# A minibinder against glycerol-3-phosphate cytidylyltransferase

The target was a bacterial glycerol-3-phosphate cytidylyltransferase.

Target sequence: MLANETDKHWKIGYVSGSFDLFHIGHLRLLQRAKSRCDFLIAGVLTDELIFKHKGKVPVIPLNERMEIIESIKYVDKVDITTPDIIPKIEAWKKLKFDVMFTGDDHVGELYEEKILNGVGVDLIFFPYTKERSTTGIRKELAK

Starting binder: SREIDQMFDFLREAKRELGITPEMYADIAMILVAMLEAGPVTPEEARQALRDSLRIMRDNGVSPENRREFRRRFERAIRKLQ

Predicted structure:
Amino acid sequence: MLANETDKHWKIGYVSGSFDLFHIGHLRLLQRAKSRCDFLIAGVLTDELIFKHKGKVPVIPLNERMEIIESIKYVDKVDITTPDIIPKIEAWKKLKFDVMFTGDDHVGELYEEKILNGVGVDLIFFPYTKERSTTGIRKELAK
Amino acid sequence: SREIDQMFDFLREAKRELGITPEMYADIAMILVAMLEAGPVTPEEARQALRDSLRIMRDNGVSPENRREFRRRFERAIRKLQ
Repeated sequence: MLANETDKHWKIGYVSGSFDLFHIGHLRLLQRAKSRCDFLIAGVLTDELIFKHKGKVPVIPLNERMEIIESIKYVDKVDITTPDIIPKIEAWKKLKFDVMFTGDDHVGELYEEKILNGVGVDLIFFPYTKERSTTGIRKELAK
Repeated sequence: SREIDQMFDFLREAKRELGITPEMYADIAMILVAMLEAGPVTPEEARQALRDSLRIMRDNGVSPENRREFRRRFERAIRKLQ
């Protein structure tokens, strides 16, 4: 979506993530997302959903991850992303966001993208950066 | 996959033309995904998915004319998966 990626602004934006071991990469993602919308909702994944997707339990428990994200000035609302067959669609049904932002190379399962597009949600992927990652922090601590 | 793409093309067109709201679209889309992920689509699975989809449309006020057109397009789309 090269032609429109810098010009468009939405009313309600959504970004989901584990937000474990919060670092500057998380902050810049939230900052970029907020610059593109009036109201930014951050979906924080439950420990169970993170384990299902990544095979690892998060270092920081859900309640603490939520509190940290809630304190970030770019985030207008925090929501819990619970385990479900199609978690992002359930989030959309509840929150009715207009755009989803991600730092990953894709939003999720192929059909999640098709469903979100079909209900009118734009999907915006931010390019990867050389910034810190939770995986990188875990590796440093294990040395 | 090609089957998922074909069924979503059908559903997107139906939403545009037959009075299907975004919420109905999401619910019907989940029915179609469940049907497609169960393996090769059998006639019974297709009939059940159609019944469930039509019930959603009826319960949300979609006209009988548009529900009949949905059925016709659905059946056509299913035949193309063969």

Every structure and binding outcome here came from prediction, and nothing was measured.

## Lys15Ile/Pro22Val

Let's begin with a pair of mutations. Lys15, in the binder's first helix, grazed the target's Gly118, while Pro22, in its second helix, rested against the target's Trp92 and Val119.

Predicted affinity was far lower, and the starting binder remained the incumbent. With no reliable bound structure, we could not tell which mutation was responsible.

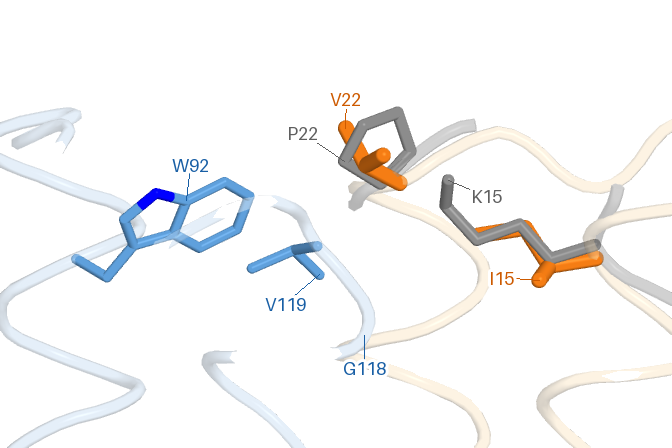
Lys15Ile/Pro22Val near target Trp92, Gly118 and Val119, with old side chains gray, new ones orange and target residues blue. Each close-up shows one of several predicted models, with close polar atoms joined by dashes; the discussion ignores those that don't recur across predictions.

## Tyr25Ser

Tyr25, also in the binder's second helix, lay across the target's Ile115, Gly118 and Val119. With serine there, computed binding went down sharply, and the complex became uncertain. A small polar side chain probably could not cover the nonpolar patch that the ring had covered.

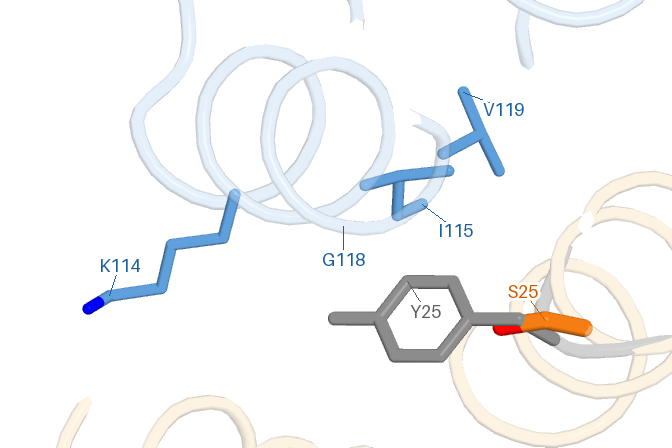
Tyr25Ser with target Lys114, Ile115, Gly118 and Val119.

## Pro22Tyr/Glu37Gln

This design replaced the proline beside the target's Trp92 and Val119, along with Glu37, which leaned on the target's Tyr111 from further along the second helix. Predicted affinity came out lower. No dependable pose emerged, so added bulk at one site and lost charge at the other both remained suspects.

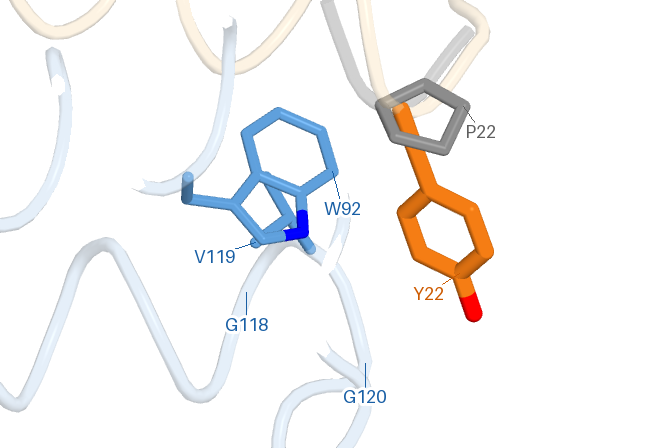
Pro22Tyr with target Trp92, Gly118, Val119 and Gly120.

## Phe8Tyr

Now back to the binder's first helix, where Phe8 sat against the target's Lys114 and Ile115. Adding a hydroxyl sent computed binding down.

The tyrosine kept those partners, but the binder's Ile4 lost touch with Lys114. Perhaps the polar tip fitted poorly and nudged the helix.

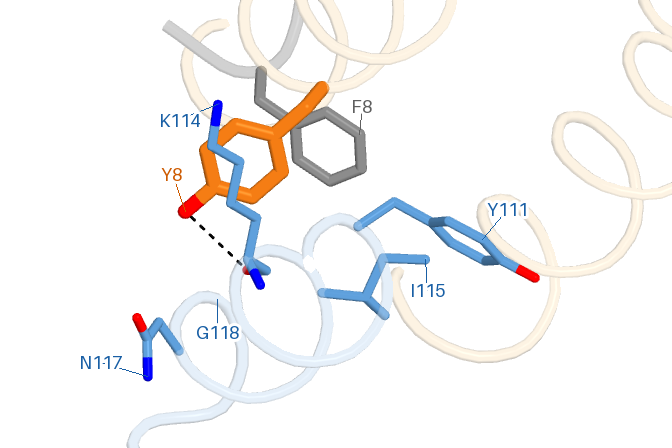
Phe8Tyr with target Tyr111, Lys114, Ile115, Asn117 and Gly118.

## Ala29Leu

Ala29, in the binder's second helix, pressed its methyl group against the target's Ile115. Leucine gave a much lower predicted affinity and no trustworthy complex. It was a reasonable chemical match for isoleucine, so the likely trouble was lack of room.

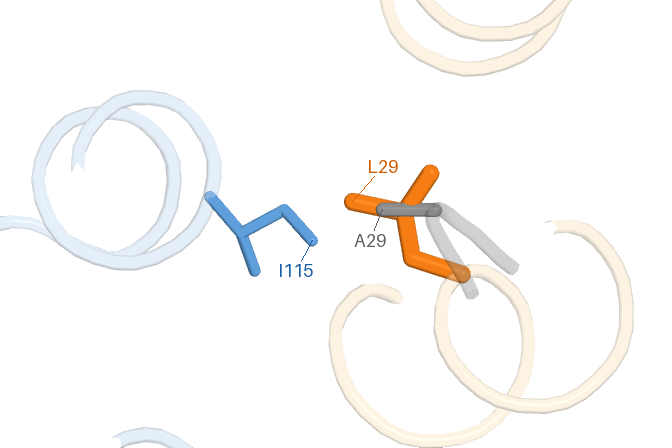
Ala29Leu beside target Ile115.

## Ala29Glu

Next, the same alanine facing the target's Ile115 became glutamate. Computed binding fell steeply, and the binder could not be placed with confidence. A longer side chain may have crowded the site, with the added cost of burying a charge against hydrocarbon.

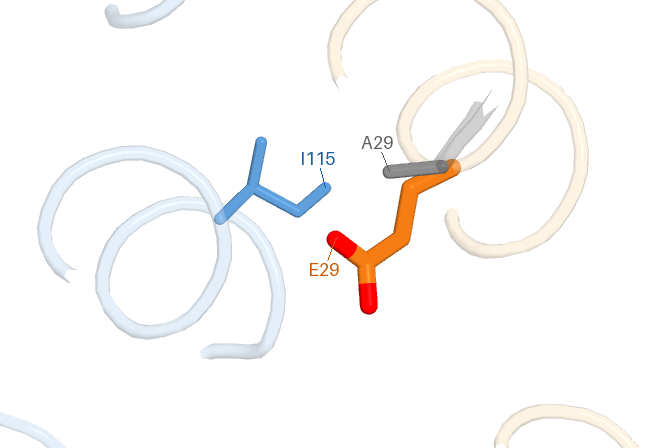
Ala29Glu beside target Ile115.

## Ala29Pro

Proline then took the place of the methyl group against the target's Ile115. Predicted affinity was far lower, again without a clear pose. Proline lacks the backbone NH that a helix needs for hydrogen bonding, so distortion may have compounded the crowding.

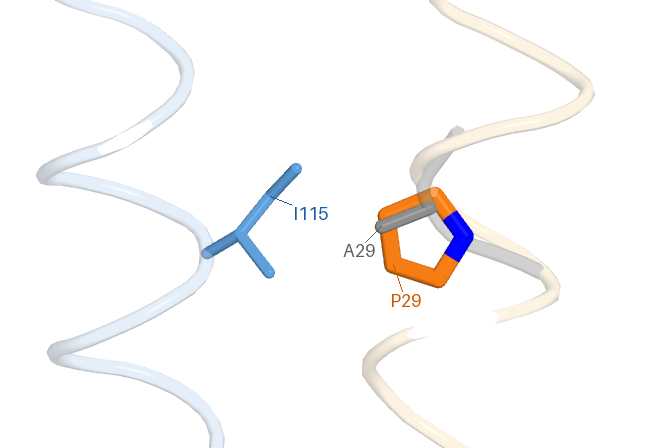
Ala29Pro beside target Ile115.

## Phe8Gln

Here the binder's ring against target Lys114 and Ile115 gave way to a flexible amide. Down went computed binding, and the docking was uncertain. Taken with the tyrosine result, this suggested that the site preferred a wholly nonpolar ring.

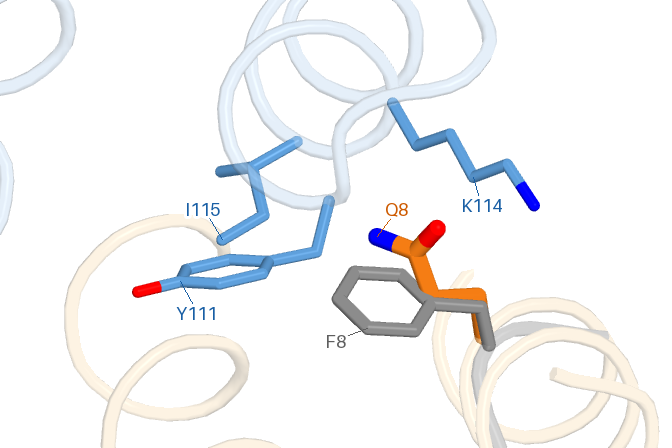
Phe8Gln with target Tyr111, Lys114 and Ile115.

## Ala29Gly

This mutation removed the methyl group that met the target's Ile115. Predicted affinity was higher, and the design became the incumbent.

Glycine only brushed Ile115, but the binder's Tyr25 gained a hydrogen bond to the backbone of target Lys114. Glycine usually costs a helix some stability, yet here it may have let the surfaces settle closer. That would also fit the losses with the larger residues.

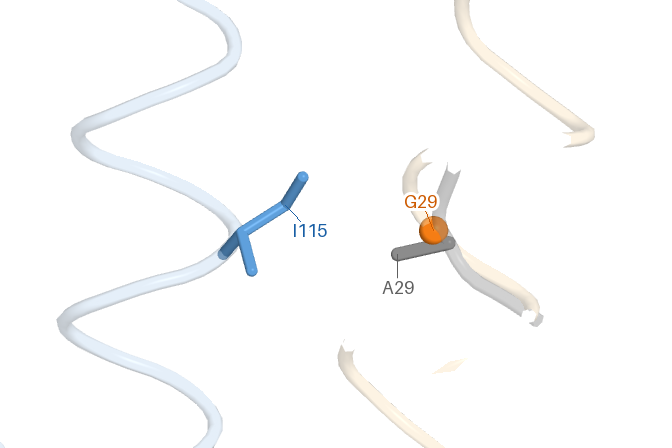
Ala29Gly beside target Ile115.

## Ala26Arg

With Gly29 carried forward, we come to the binder's Ala26, in light contact with the target's Ile89, Trp92, Ile115 and Val119. Arginine drove computed binding far down and left no credible pose. Those light contacts probably marked a snug, nonpolar hollow, unsuited to a long charged side chain.

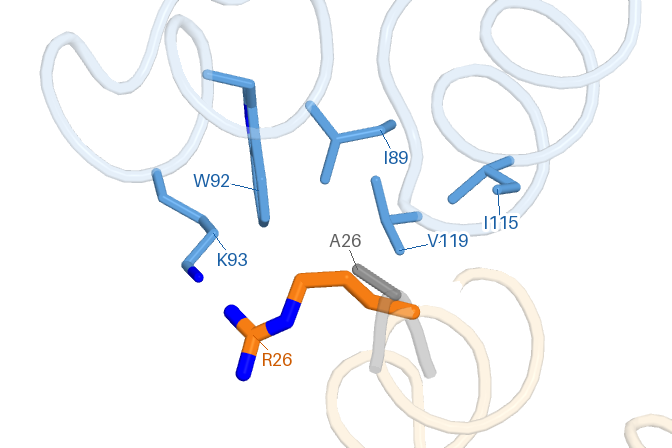
Ala26Arg among target Ile89, Trp92, Lys93, Ile115 and Val119.

## Phe8Met/Lys15Arg

Both mutations lay in the binder's first helix, where Phe8 contacted target Lys114 and Ile115, and Lys15 skimmed target Gly118. Predicted affinity was much lower than the incumbent's, and the bound arrangement was unresolved. Losing the ring was a plausible cause, but the arginine could also have contributed.

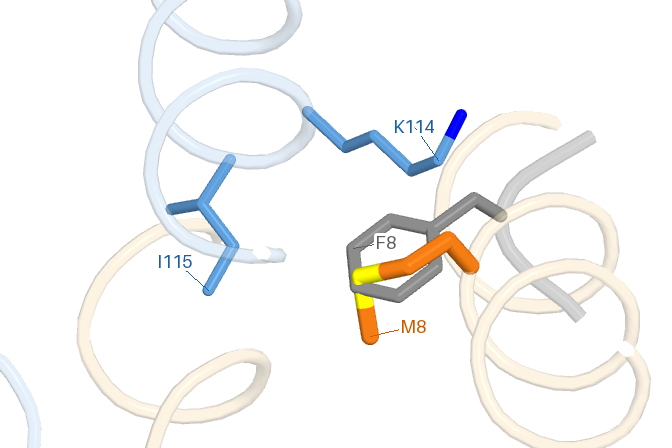
Phe8Met with target Lys114 and Ile115.

## Glu23Ile

Glu23, early in the binder's second helix, formed a salt bridge with Lys96 in a target loop. Computed binding went down when it became isoleucine. The new side chain reached the target's Trp92, but that nonpolar contact apparently did not repay the lost charge pairing.

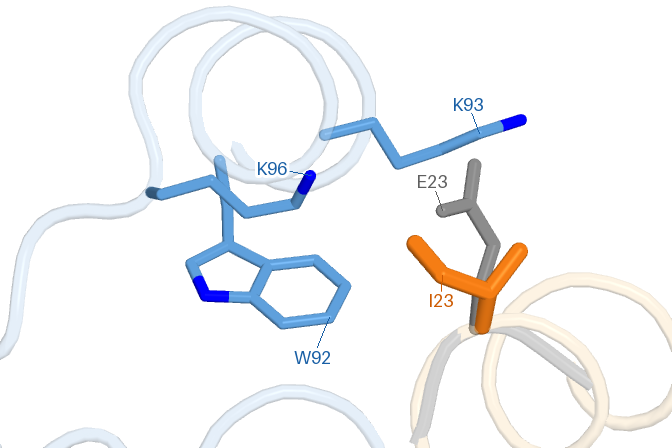
Glu23Ile with target Trp92, Lys93 and Lys96.

## Val33Ala

Val33 sat a helical turn beyond the binder's Gly29, against the target's Tyr111. Trimming it gave higher predicted affinity and a new incumbent, carrying Gly29 and Ala33.

Alanine still touched Tyr111, and the binder's Phe8 and Glu37 now nestled against that tyrosine too. The smaller residue probably made room for its neighbors to close in, and alanine also suits a helix better than valine does.

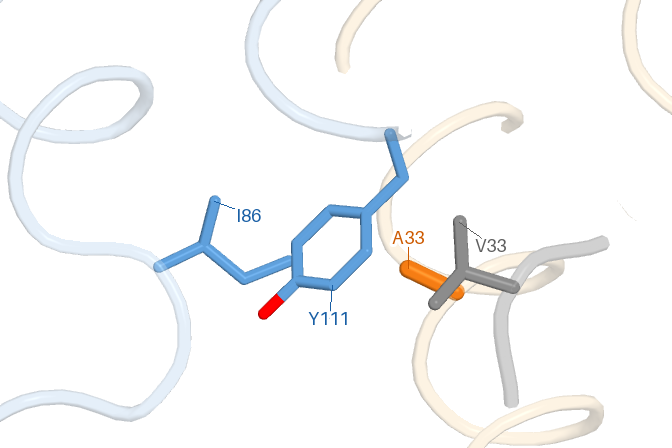
Val33Ala with target Ile86 and Tyr111.

## Glu37Arg

In this incumbent, Glu37 lay against the target's Tyr111 and hydrogen-bonded to it, while sitting near the like-charged target Glu109. Reversing the charge took computed binding down a long way.

No firm pose was obtained. Losing the hydrogen bond may have mattered, but the contacts did not explain so large a drop.

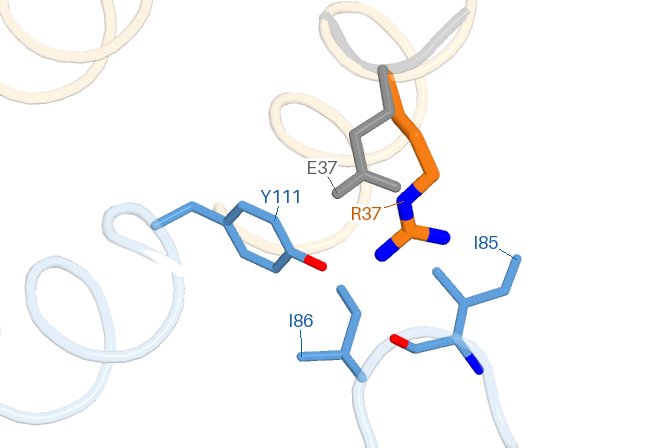
Glu37Arg laid onto the earlier design's pose, with target Ile85, Ile86 and Tyr111.

## Asp5Glu/Met30Glu

Asp5, in the binder's first helix, made a salt bridge with target Lys114. Met30, in the second, touched target Ile86, Ile89, Glu90 and Lys93. With both changed to glutamate, predicted affinity was higher, and the pair joined Gly29 and Ala33 in the incumbent.

Glu5 kept its salt bridge and also reached the target's Leu110. Glu30 stayed against both isoleucines and paired with Lys93, despite the nearby negative charge of Glu90. Glutamate's carbon stem and charged tip plausibly suited these mixed surfaces, though neither mutation could be credited alone.

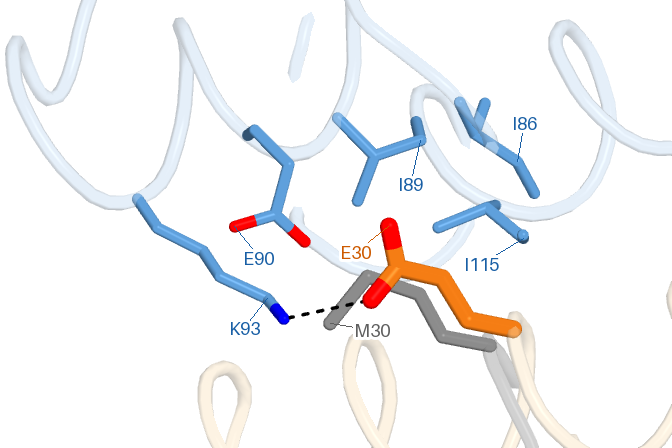
Met30Glu with target Ile86, Ile89, Glu90, Lys93 and Ile115.

## Glu37Arg with Glu5 and Glu30

The charge reversal came up again, with the binder's Glu37 still touching and hydrogen-bonding to target Tyr111. This time computed binding was essentially unchanged, and the incumbent kept its glutamate.

Arginine lay against Tyr111 without the hydrogen bond, so that bond was apparently dispensable here. Perhaps the new glutamates anchored the binder enough to tolerate the swap. Notice how much the effect of a mutation depended on its background.

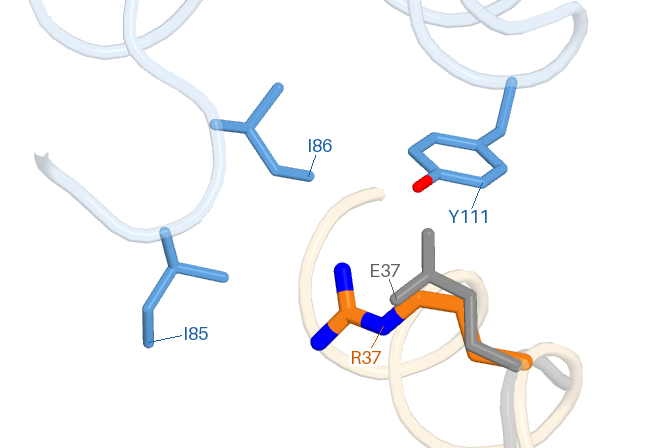
Glu37Arg with target Ile85, Ile86 and Tyr111.

## Glu23Gly

The binder's Glu23 both lay along target Lys96 and formed a salt bridge with it. Glycine left predicted affinity lower, making only a glancing contact with target Trp92. Isoleucine and glycine differ greatly in size, yet both lost ground, which pointed to the missing charge.

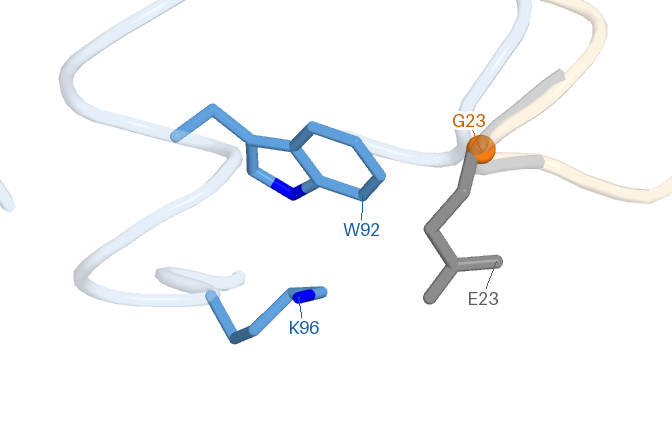
Glu23Gly with target Trp92 and Lys96.

## Glu5Gly/Pro22Ile

The binder's Glu5 touched target Leu110 and paired with Lys114, while its Pro22 rested on target Trp92 and Val119. Replacing both brought computed binding down heavily.

Gly5 scarcely reached Lys114, although Ile22 kept the proline's partners. The binder shifted, and its Glu23 lost the salt bridge to target Lys96. Losing charge pairs on both helices probably hurt, but the mutations' separate effects were unknown.

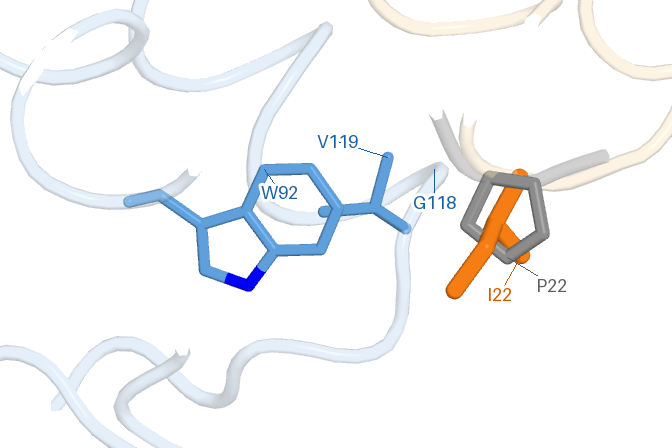
Pro22Ile with target Trp92, Gly118 and Val119.

## What the predictions favored

The best design carried Asp5Glu/Ala29Gly/Met30Glu/Val33Ala. Its predicted affinity was far higher than the starting binder's, and its interface was modelled with confidence.

Final binder: SREIEQMFDFLREAKRELGITPEMYADIGEILAAMLEAGPVTPEEARQALRDSLRIMRDNGVSPENRREFRRRFERAIRKLQ

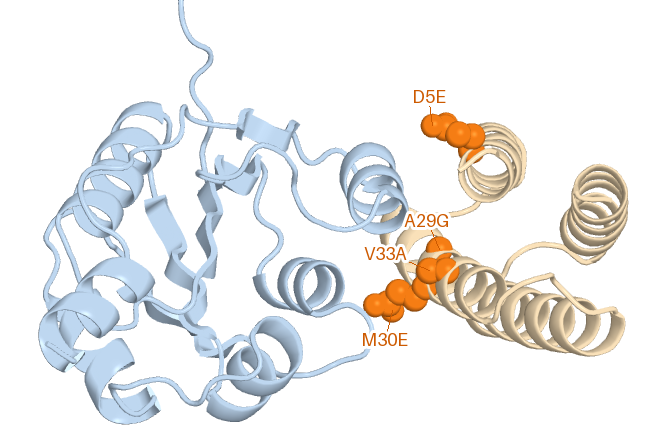
The final complex, with the target pale blue, the binder pale orange and side chains that differ from the start as orange spheres.

So what did this target want? The predictions favored aromatic rings on the target helix bearing Tyr111, Lys114, Ile115 and Val119: phenylalanine at binder position 8, and tyrosine at 25, where it also hydrogen-bonded to the backbone. Between the contact surfaces they favored small binder residues, namely Ala26, Gly29 and Ala33.

Around that core, they favored acidic side chains facing the target's lysines. The binder's Glu5 paired with Lys114, Glu23 with Lys96, and Asp27 and Glu30 with Lys93. Of these, Glu23 had the most direct support, and Asp27 was never varied.

The binder's Pro22 looked worth keeping against target Trp92 and Val119, although it was only ever replaced alongside another mutation. Binder Glu37 suited target Tyr111, with arginine tolerated in just one background. Above all, the predictions argued against bulk or charge at binder positions 26 and 29, proline at 29, loss of the acid at 23, and replacement of the rings at 8 and 25.